# Nanobody substitutions against a Clostridium recombinase zinc beta ribbon protein

The target is a recombinase zinc beta ribbon domain-containing protein from Clostridium, and the sequence used here may be just one domain of it. The binding site is a largely helical surface with adjoining loops.

Target sequence: MNYNYLFTKLIKCYCGGNYRGKLERKVPSYICSKYSNYGSCTRRKVKEDLLLYYVERFCREQGITFEKNIYFIHEIVDIITVNEEGKTTIKYKNGEEQKIS

Starting nanobody: QVQLQESGGGLVAAGGSLRLSCAASGNTSSILVMGWYRQAPGKERELVASILGRRTTAYADSVKGRFTISRDNAKNTVYLAMASLKPEDTAVYYCAASTSFRALVIGSGLSEWNYWGQGTQVTVSS

Predicted starting complex, target first:
Amino acid sequence: MNYNYLFTKLIKCYCGGNYRGKLERKVPSYICSKYSNYGSCTRRKVKEDLLLYYVERFCREQGITFEKNIYFIHEIVDIITVNEEGKTTIKYKNGEEQKIS
Amino acid sequence: QVQLQESGGGLVAAGGSLRLSCAASGNTSSILVMGWYRQAPGKERELVASILGRRTTAYADSVKGRFTISRDNAKNTVYLAMASLKPEDTAVYYCAASTSFRALVIGSGLSEWNYWGQGTQVTVSS
């Protein structure tokens, strides 16, 4: 059975590629598909646990209960971007942003 | 601006069922949470049910198991299916919409809601 990646289709690279899920020793993370297929982008990995930490923190700040499932996460997260310098930003559907590293 | 139009209120016998609808129109793209409040004579307006997106719901304890909130695919119409109605469910029911995630939380307060409908009367006879 394939792992159901919680942030699937939400993570965009500055290079125009999408991040795709991968498992390393059963630990889920995301890597740019253009790097993983062609080596044509910088190898940058975003761990799912890091994204979860910040989304849960955002929920706490909003006063809402975090639910660890794909539907809840996709209802509150708009897009996640990784810029050329490797900085990751989570944009929420209410317009707020969280910058993470 | 957002306008909310309620429908489906009326008189129903105890134990009966009723389905309220609320359509949002106007600039609805910023709406995140929709919900239903009710106000009985002499009482404070209270949140009955709320929904974020199409699947994340919250209910007041007094209606859990009897009422179901749902939302259409376009997320601009919300429904309240009310079953096993009791005389104490008698109230004016108001549709509300919010641009804040905080509105999902039962007890978060009226100020979290940006838009309100005109209300529809539900009367449950014994």
């Amino acid at each position: 059975m394939n792992y159901n990646y919680l942030f699937t289709k939400l993570i965009k690279c500055y290079c125009g590629g999408n991040y795709r899920g991968k498992l390393e020793r059963k630990v889920p993370s995301y890597i740019c598909s253009k790097y993983s297929n062609y080596g044509s982008c910088t190898r940058r990995k975003v761990k799912e646990d890091l994204l979860l930490y910040y989304v849960e923190r955002f929920c706490r700040e909003q006063g809402i209960t975090f639910e660890k499932n794909i539907y809840f996460i996709h209802e509150i997260v708009d897009i996640i971007t990784v810029n050329e310098e490797g900085k990751t930003t989570i944009k929420y559907k209410n317009g707020e942003e969280q910058k993470i590293s | 601006q957002v306008q909310l139009q309620e429908s489906g209120g009326g008189l129903v016998a105890a134990g009966g069922s009723l389905r309220l609808s609320c359509a949002a129109s106007g600039n609805t793209s910023s709406i995140l949470v929709m919900g239903w409040y009710r106000q009985a004579p002499g009482k404070e307006r209270e949140l009955v049910a709320s929904i974020l997106g199409r699947r994340t719901t919250a209910y007041a304890d007094s209606v859990k198991g009897r009422f179901t909130i749902s939302r259409d695919n376009a997320k601009n119409t919300v429904y309240l299916a009310m079953a096993s109605l009791k005389p104490e469910d008698t109230a004016v029911y108001y549709c509300a919409a919010s641009t804040s995630f905080r509105a999902l939380v039962i007890g978060s307060g009226l100020s979290e809601w940006n838009y309100w409908g005109q209300g529809t009367q539900v009367t449950v006879s014994s």

All structures and outcomes here are computed, so any statement about binding is a prediction and not a measurement. Residues are numbered sequentially along each chain, without an antibody numbering scheme.

The nanobody begins with contacts from each of its binding loops. In CDR1, Leu32 rests against the target's Lys93 and Asn94. In CDR2, Arg55 lies against target Tyr71 and Thr56 against Phe72. In CDR3, Phe101 sits among target Phe58, Gln62, Ile64, Ile76 and Asn94, Arg102 leans on Gln62 and hydrogen bonds to its backbone, and Val105 meets Ile64.

Each round makes substitutions in the best nanobody so far, called the parent, and compares the variant with it.

## Round 1: V105A

What happens when Val105 in CDR3 is trimmed to alanine?

Result: The variant is predicted to bind more tightly and becomes the parent. Valine packs against the target's Ile64, whereas alanine only grazes Gly63. Less contact does not itself explain a gain, but the smaller side chain may let CDR3 settle more comfortably. In the new parent, the nanobody's Leu104 lies against Ile64.

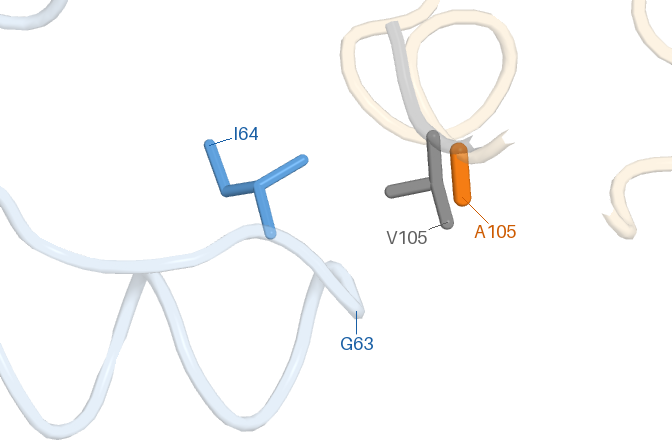
V105A beside target Gly63 and Ile64, with the old side chain in gray, the new one in orange and target residues in blue. Only one of the repeated predictions is pictured each time, with dashes for its possible hydrogen bonds; the discussion ignores those that don't recur across predictions.

## Round 2: F101N

Can asparagine take the place of Phe101 in CDR3?

Result: F101N is predicted to destabilize the complex severely and is discarded. Phenylalanine nestles among target Phe58, Gln62, Ile64, Ile76 and Asn94, but with asparagine the nanobody has no reliably modeled position on the target. A small, polar amide is probably a poor filler for this largely hydrophobic patch.

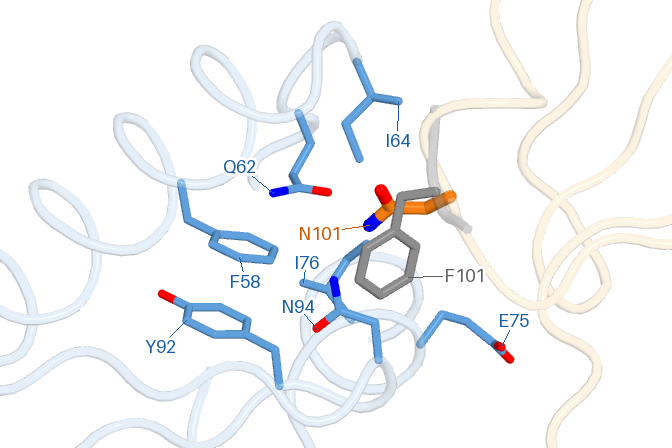
F101N laid onto the earlier design's pose, with target Phe58, Gln62, Ile64, Ile76 and Asn94 among the residues drawn.

## Round 3: L104P

How does proline fare in place of Leu104 in CDR3?

Result: It comes out behind in the prediction, so the parent stands. Leucine reaches the target's Ile64, while proline makes no lasting contact with the target. Proline is shorter and restricts the backbone, and either property could be costly here.

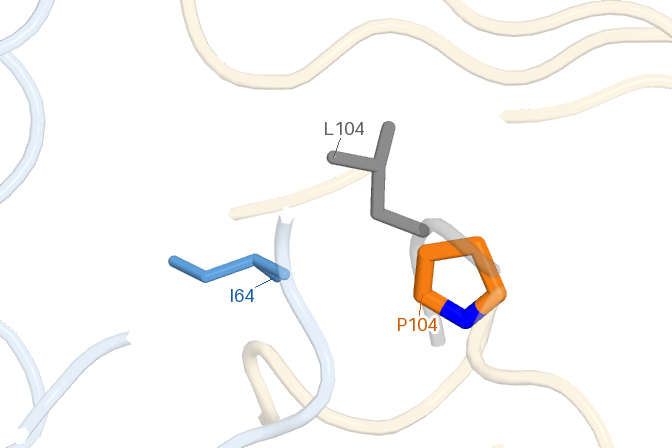
L104P near target Ile64.

## Round 4: L104G

What if Leu104 becomes glycine instead?

Result: The calculation strongly disfavors L104G, and leucine stays. The contact with target Ile64 disappears again, and this time the losses spread. The nanobody's Phe101 no longer touches Gln62, and Arg102 loses the hydrogen bond it makes in this parent to the backbone of target Glu61. This suggests that Leu104 helps hold CDR3 in shape, which flexible glycine cannot do.

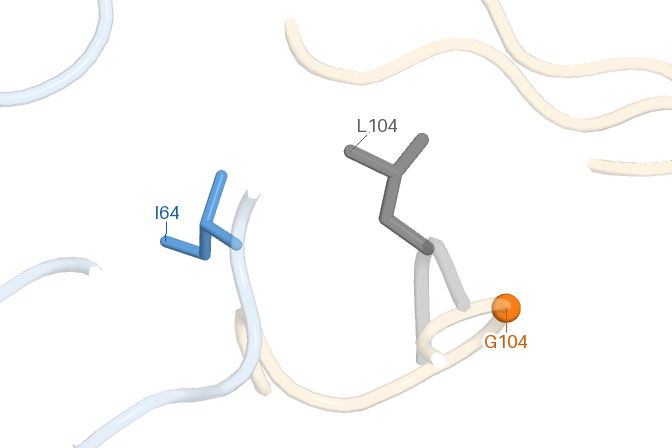
L104G near target Ile64.

## Round 5: R55H

What does replacing Arg55 in CDR2 with histidine do?

Result: R55H is predicted to stabilize the complex and is carried forward. Arginine lies against the target's Tyr71. Histidine keeps that contact, adds packing against Glu75, and hydrogen bonds to Glu75 through both backbone and side chain.

Its neighbors join in: the backbone of Arg54 and the backbone and side chain of Thr56 now bond to Glu75 too. The compact ring apparently lets CDR2 gather around the target's carboxylate, a good hydrogen bond acceptor.

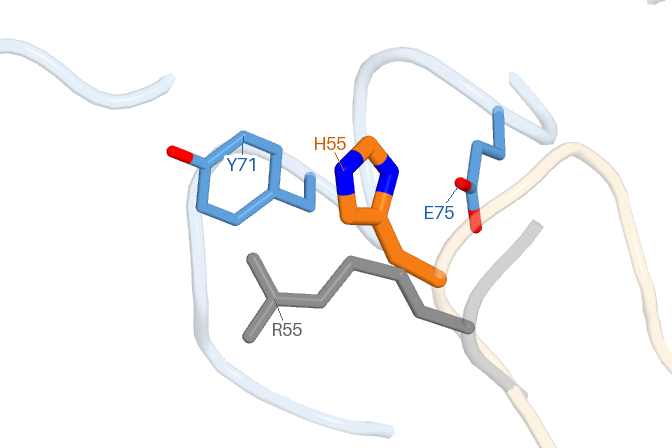
R55H with target Tyr71 and Glu75.

## Round 6: L32F and R102K

What follows when Leu32 in CDR1 becomes phenylalanine and Arg102 in CDR3 becomes lysine?

Result: The pair is predicted to bind much more weakly, and neither substitution is kept. Phe32 meets target Lys93 and Asn94 just as leucine does. Lys102 still leans on Gln62 but lacks arginine's hydrogen bond to the Glu61 backbone.

Elsewhere, His55 loses its packing on Glu75, Thr56 its backbone bond to Glu75, and Phe101 a contact with Lys93. The whole nanobody may have shifted, but the cost cannot be assigned to either substitution alone.

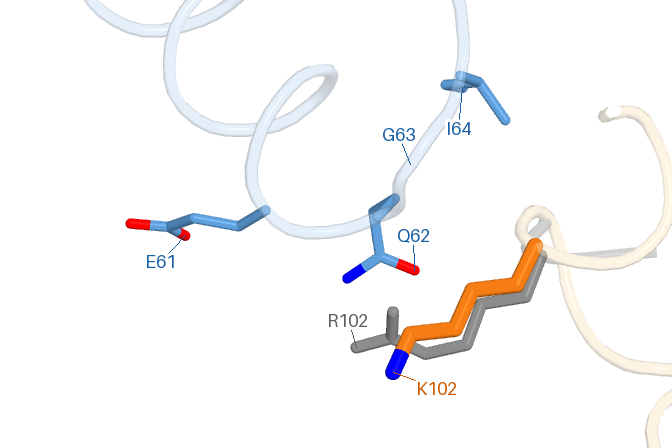
R102K with target Glu61, Gln62, Gly63 and Ile64.

## Round 7: S30G

Does it matter if Ser30 in CDR1 becomes glycine?

Result: Predicted binding is essentially unchanged, and the parent is retained. Neither residue has a persistent contact with the target, so removing the serine side chain takes nothing evident from the interface.

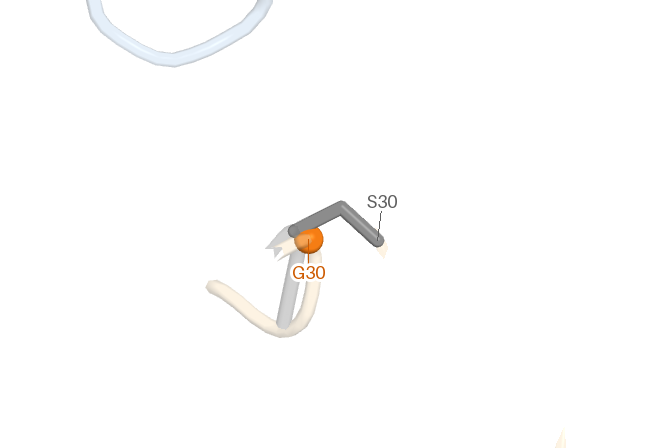
S30G, with no target residue close enough to be drawn.

## Round 8: R102Q

How does the nanobody respond to glutamine in place of Arg102?

Result: The variant is predicted to bind more weakly, so arginine remains. Both side chains rest on the target's Gln62, but the hydrogen bond moves from the backbone of Glu61 to that of Gln62. Glutamine is shorter and neutral, and its amide may be a poorer partner for backbone carbonyls than arginine's charged guanidinium group.

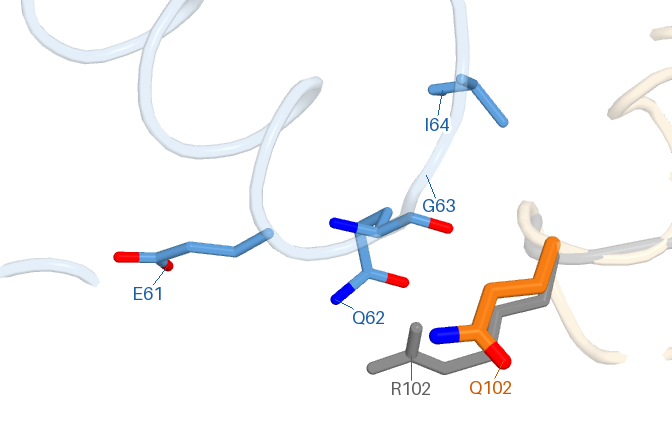
R102Q with target Glu61, Gln62, Gly63 and Ile64.

## Round 9: F101M

What is the effect of methionine at Phe101?

Result: F101M is disfavored by the calculation and set aside. Methionine keeps phenylalanine's contacts with target Phe58, Ile76 and Lys93 and exchanges Asn94 for Ile64, which the nanobody's Leu104 now also touches. With so much contact preserved, the likely difference is shape: a flexible chain may fill the space less well than a rigid, flat ring.

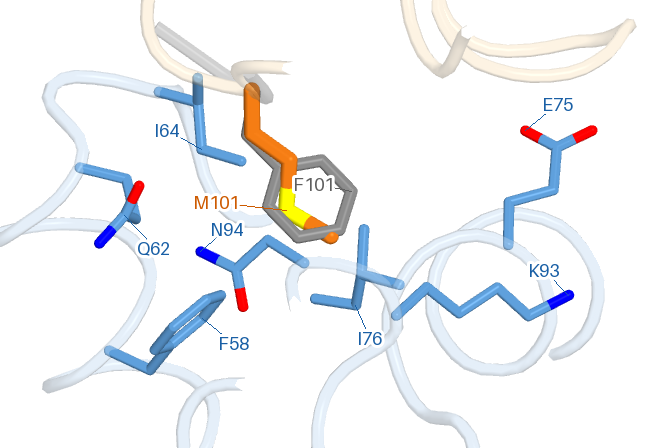
F101M amid target residues including Phe58, Ile64, Ile76, Lys93 and Asn94.

## Round 10: H55I

What happens if His55 in CDR2 becomes isoleucine?

Result: Isoleucine is predicted to destabilize the complex and is not adopted. It still lies against the target's Tyr71, but histidine's packing and hydrogen bonds with Glu75 are gone. A hydrocarbon side chain has no donor to offer a carboxylate, and a contact gained between Leu104 and target Ile64 evidently does not compensate.

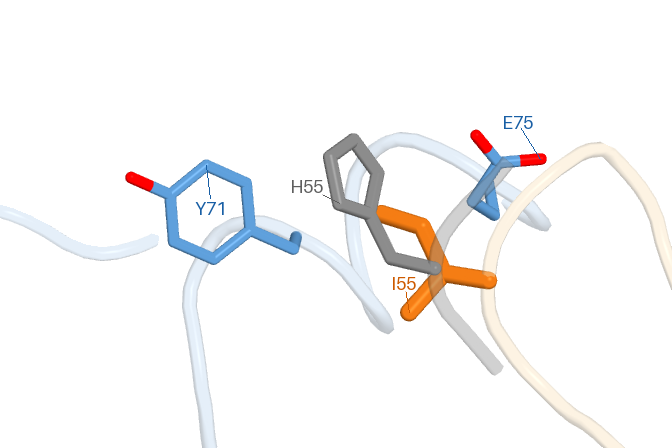
H55I with target Tyr71 and Glu75.

## Round 11: H55N

And if His55 becomes asparagine?

Result: This variant comes out far behind in the prediction, and histidine stays. Asparagine keeps the Tyr71 contact and the backbone and side chain hydrogen bonds to target Glu75, yet no longer packs against Glu75. Thr56 also loses its backbone bond to Glu75, and Phe101 parts from Lys93.

Hydrogen bonding alone therefore seems insufficient, and histidine's ring may help seat the loop. The contacts do not fully explain why asparagine costs so much.

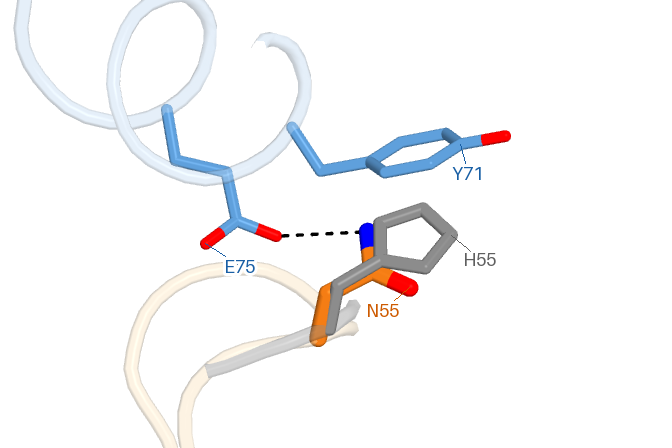
H55N with target Tyr71 and Glu75.

## Round 12: R54E and L110E

What do glutamates at both Arg54 in CDR2 and Leu110 in CDR3 do?

Result: Together they are predicted to bind more tightly, and this variant becomes the parent. Position 54 bonds to the target's Glu75 through its backbone before and after, an interaction that needs no particular side chain. Position 110 has no stable target contact either way.

The contacts do not account for the gain. The more negative overall charge might suit this lysine-rich target, but neither substitution can be credited separately.

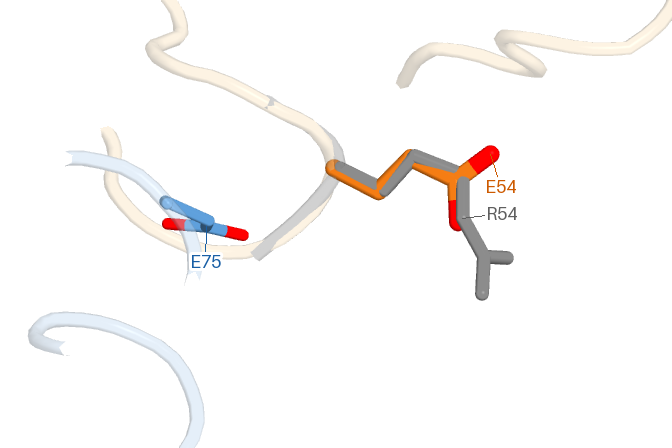
R54E beside target Glu75.

## Round 13: S30G

How does glycine at Ser30 behave in the new parent?

Result: The calculation again finds no real difference, so serine is left in place. This CDR1 position still makes no sustained contact with the target as either residue.

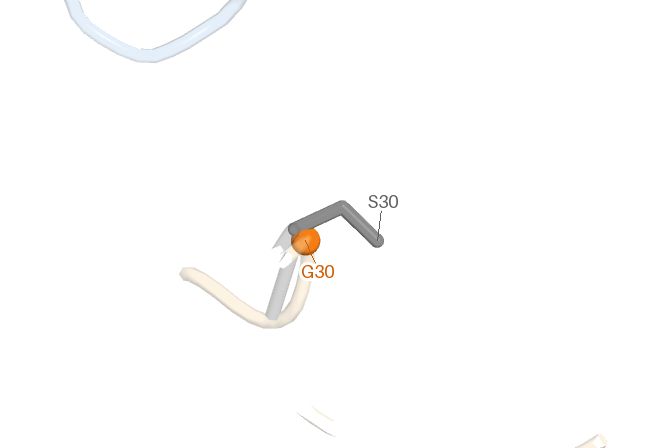
S30G in the new parent, with no target residue near enough to draw.

## Round 14: L32V

What comes of shortening Leu32 in CDR1 to valine?

Result: L32V comes out behind in the prediction and is dropped. Leucine spans the target's Lys93 and Asn94, while valine reaches only Lys93. In CDR2, Leu52 also trades its contact with target Glu75 for one with Ile76. Leucine's extra length probably matters for covering this target loop.

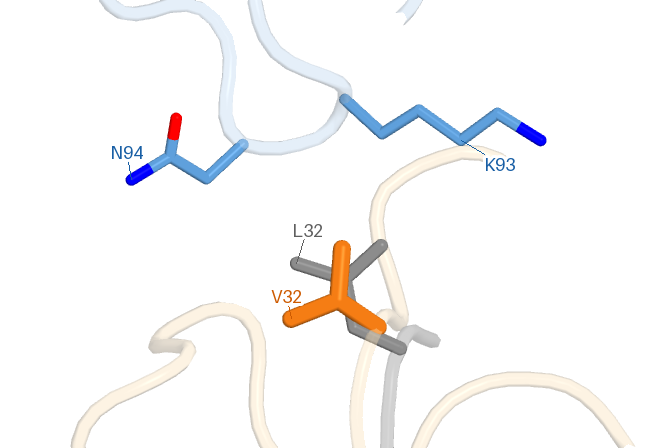
L32V with target Lys93 and Asn94.

## Round 15: R102E

What if the charge at Arg102 is reversed with glutamate?

Result: Weaker binding is predicted, and the parent stands. Here arginine packs against target Gln62 and hydrogen bonds to the backbones of both Glu61 and Gln62. Glutamate merely brushes Gln62 and Ile64. Its carboxylate cannot donate hydrogen bonds to carbonyls and may be repelled by Glu61.

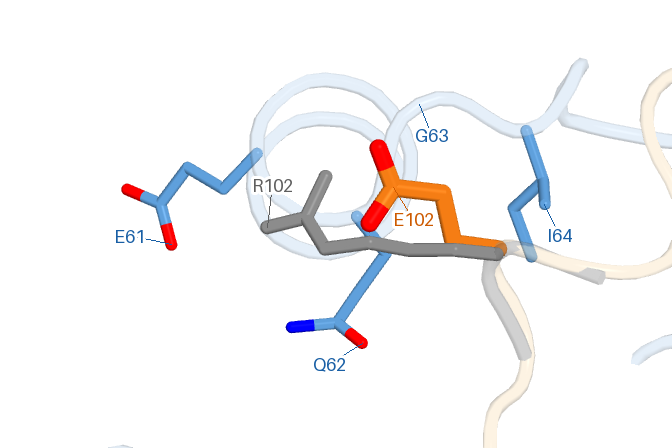
R102E with target Glu61, Gln62, Gly63 and Ile64.

## Round 16: F101L

How does leucine compare with Phe101?

Result: The calculation disfavors leucine, so phenylalanine is kept. Leucine holds on to target Phe58, Ile76 and Asn94 but gives up Gln62, Ile64 and Lys93. As with methionine, being hydrophobic appears to be only part of the requirement, and the broad aromatic ring seems to fit better.

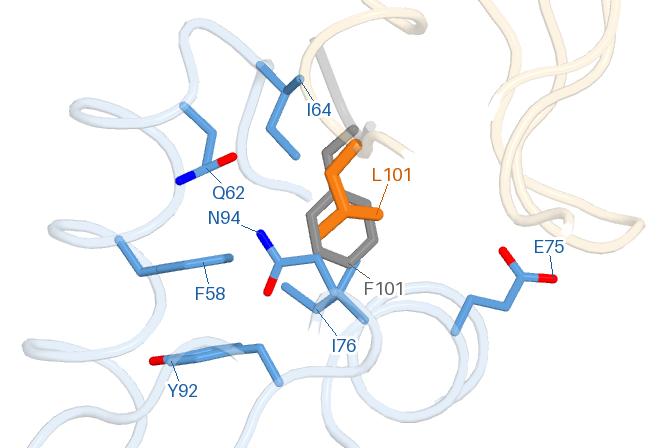
F101L amid target residues including Phe58, Gln62, Ile64, Ile76 and Asn94.

## Round 17: T56N

What does asparagine do in place of Thr56 in CDR2?

Result: T56N is predicted to destabilize the complex and is not carried forward. Like threonine, asparagine rests on the target's Phe72 and bonds to Glu75 through backbone and side chain. The visible loss is the nanobody's Leu52 packing against Glu75. The contacts explain little here, though threonine's branched shape may position the loop better.

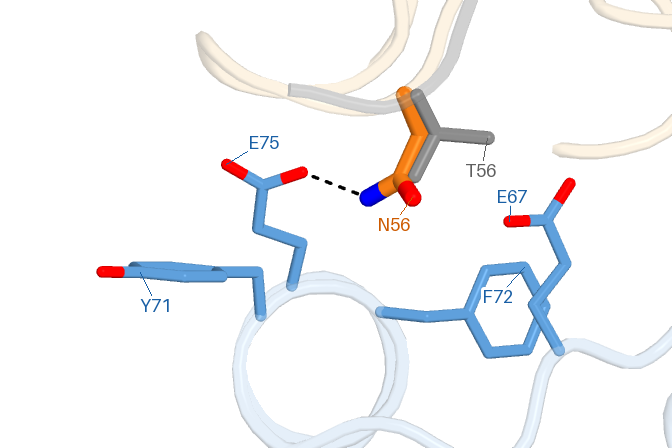
T56N with target Glu67, Tyr71, Phe72 and Glu75.

## Round 18: L104V

What happens with valine at Leu104 in CDR3?

Result: The variant is predicted to bind more weakly, and leucine remains. In this parent leucine only grazes target Ile64, whereas valine packs against it, while Leu52 loses its contact with Glu75. Touching Ile64 is thus not enough. As the proline and glycine variants also suggest, leucine may matter for how it supports the loop.

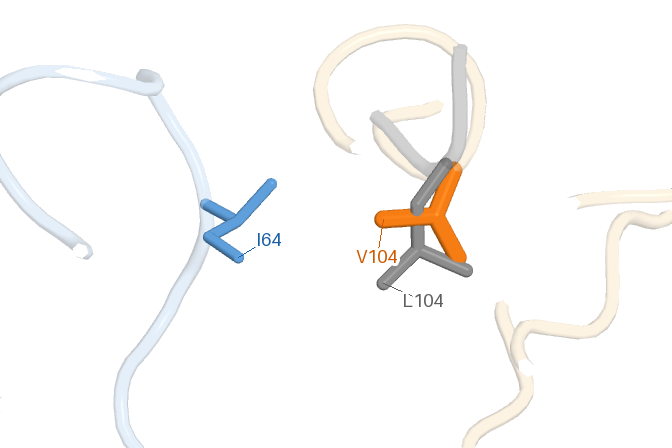
L104V near target Ile64.

## Round 19: H55R and S100N

What follows when His55 returns to arginine and Ser100 in CDR3 becomes asparagine?

Result: The pair is disfavored by the calculation, and the parent is retained. Arg55 keeps the Tyr71 contact and the backbone bond to target Glu75, but loses histidine's packing and side chain bond there. Position 100 makes no lasting target contact as either residue.

Leu52 also parts from Glu75, Thr56 loses its backbone bond to it, and Arg102 loses its bond to the Gln62 backbone. The pattern agrees with round 5, where histidine is favored over arginine, though S100N may contribute.

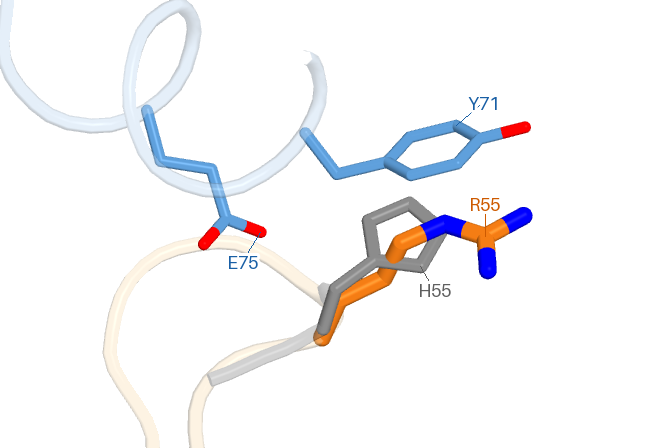
H55R with target Tyr71 and Glu75.

## The final design

The best design overall is the parent from round 12, carrying R54E, R55H, V105A and L110E. It is predicted to bind far more tightly than the starting nanobody, and its interface is modeled with confidence.

Final nanobody: QVQLQESGGGLVAAGGSLRLSCAASGNTSSILVMGWYRQAPGKERELVASILGEHTTAYADSVKGRFTISRDNAKNTVYLAMASLKPEDTAVYYCAASTSFRALAIGSGESEWNYWGQGTQVTVSS

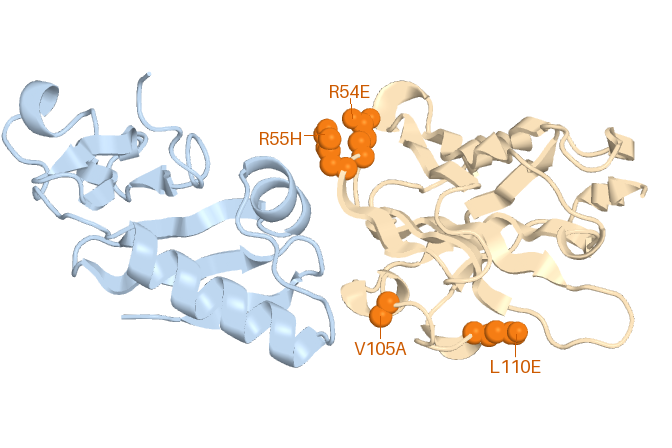
The whole final complex, with the target in pale blue, the nanobody in pale orange and the side chains that differ from the start as orange spheres.

## What this target wants from a binder

The predictions favor a large aromatic side chain at nanobody position 101, against the patch around target Phe58, Ile64 and Ile76. Phenylalanine comes out ahead of methionine and leucine, and far ahead of asparagine. Beside it they favor Arg102, a long, positively charged donor that reaches the backbone of target Glu61 and Gln62, over glutamine or glutamate.

Around the target's Glu75, the predictions favor a cluster of CDR2 hydrogen bonds from the backbone of position 54 and from His55 and Thr56, with Leu52 packed alongside. His55 and Thr56 also cover target Tyr71 and Phe72. Fit appears to count as much as polarity, since asparagine keeps its own hydrogen bonds at either position and still falls behind. Isoleucine and arginine are also disfavored at 55.

At the edges, the calculation prefers Leu32 to valine against target Lys93 and Asn94, and small alanine to valine at 105. It prefers Leu104 to valine, proline and especially glycine. Position 30 accepts serine or glycine, and glutamates at 54 and 110 are favored as a pair. The substitutions most strongly disfavored, and so the first to avoid, are F101N, L104G, H55N and the combination of L32F with R102K.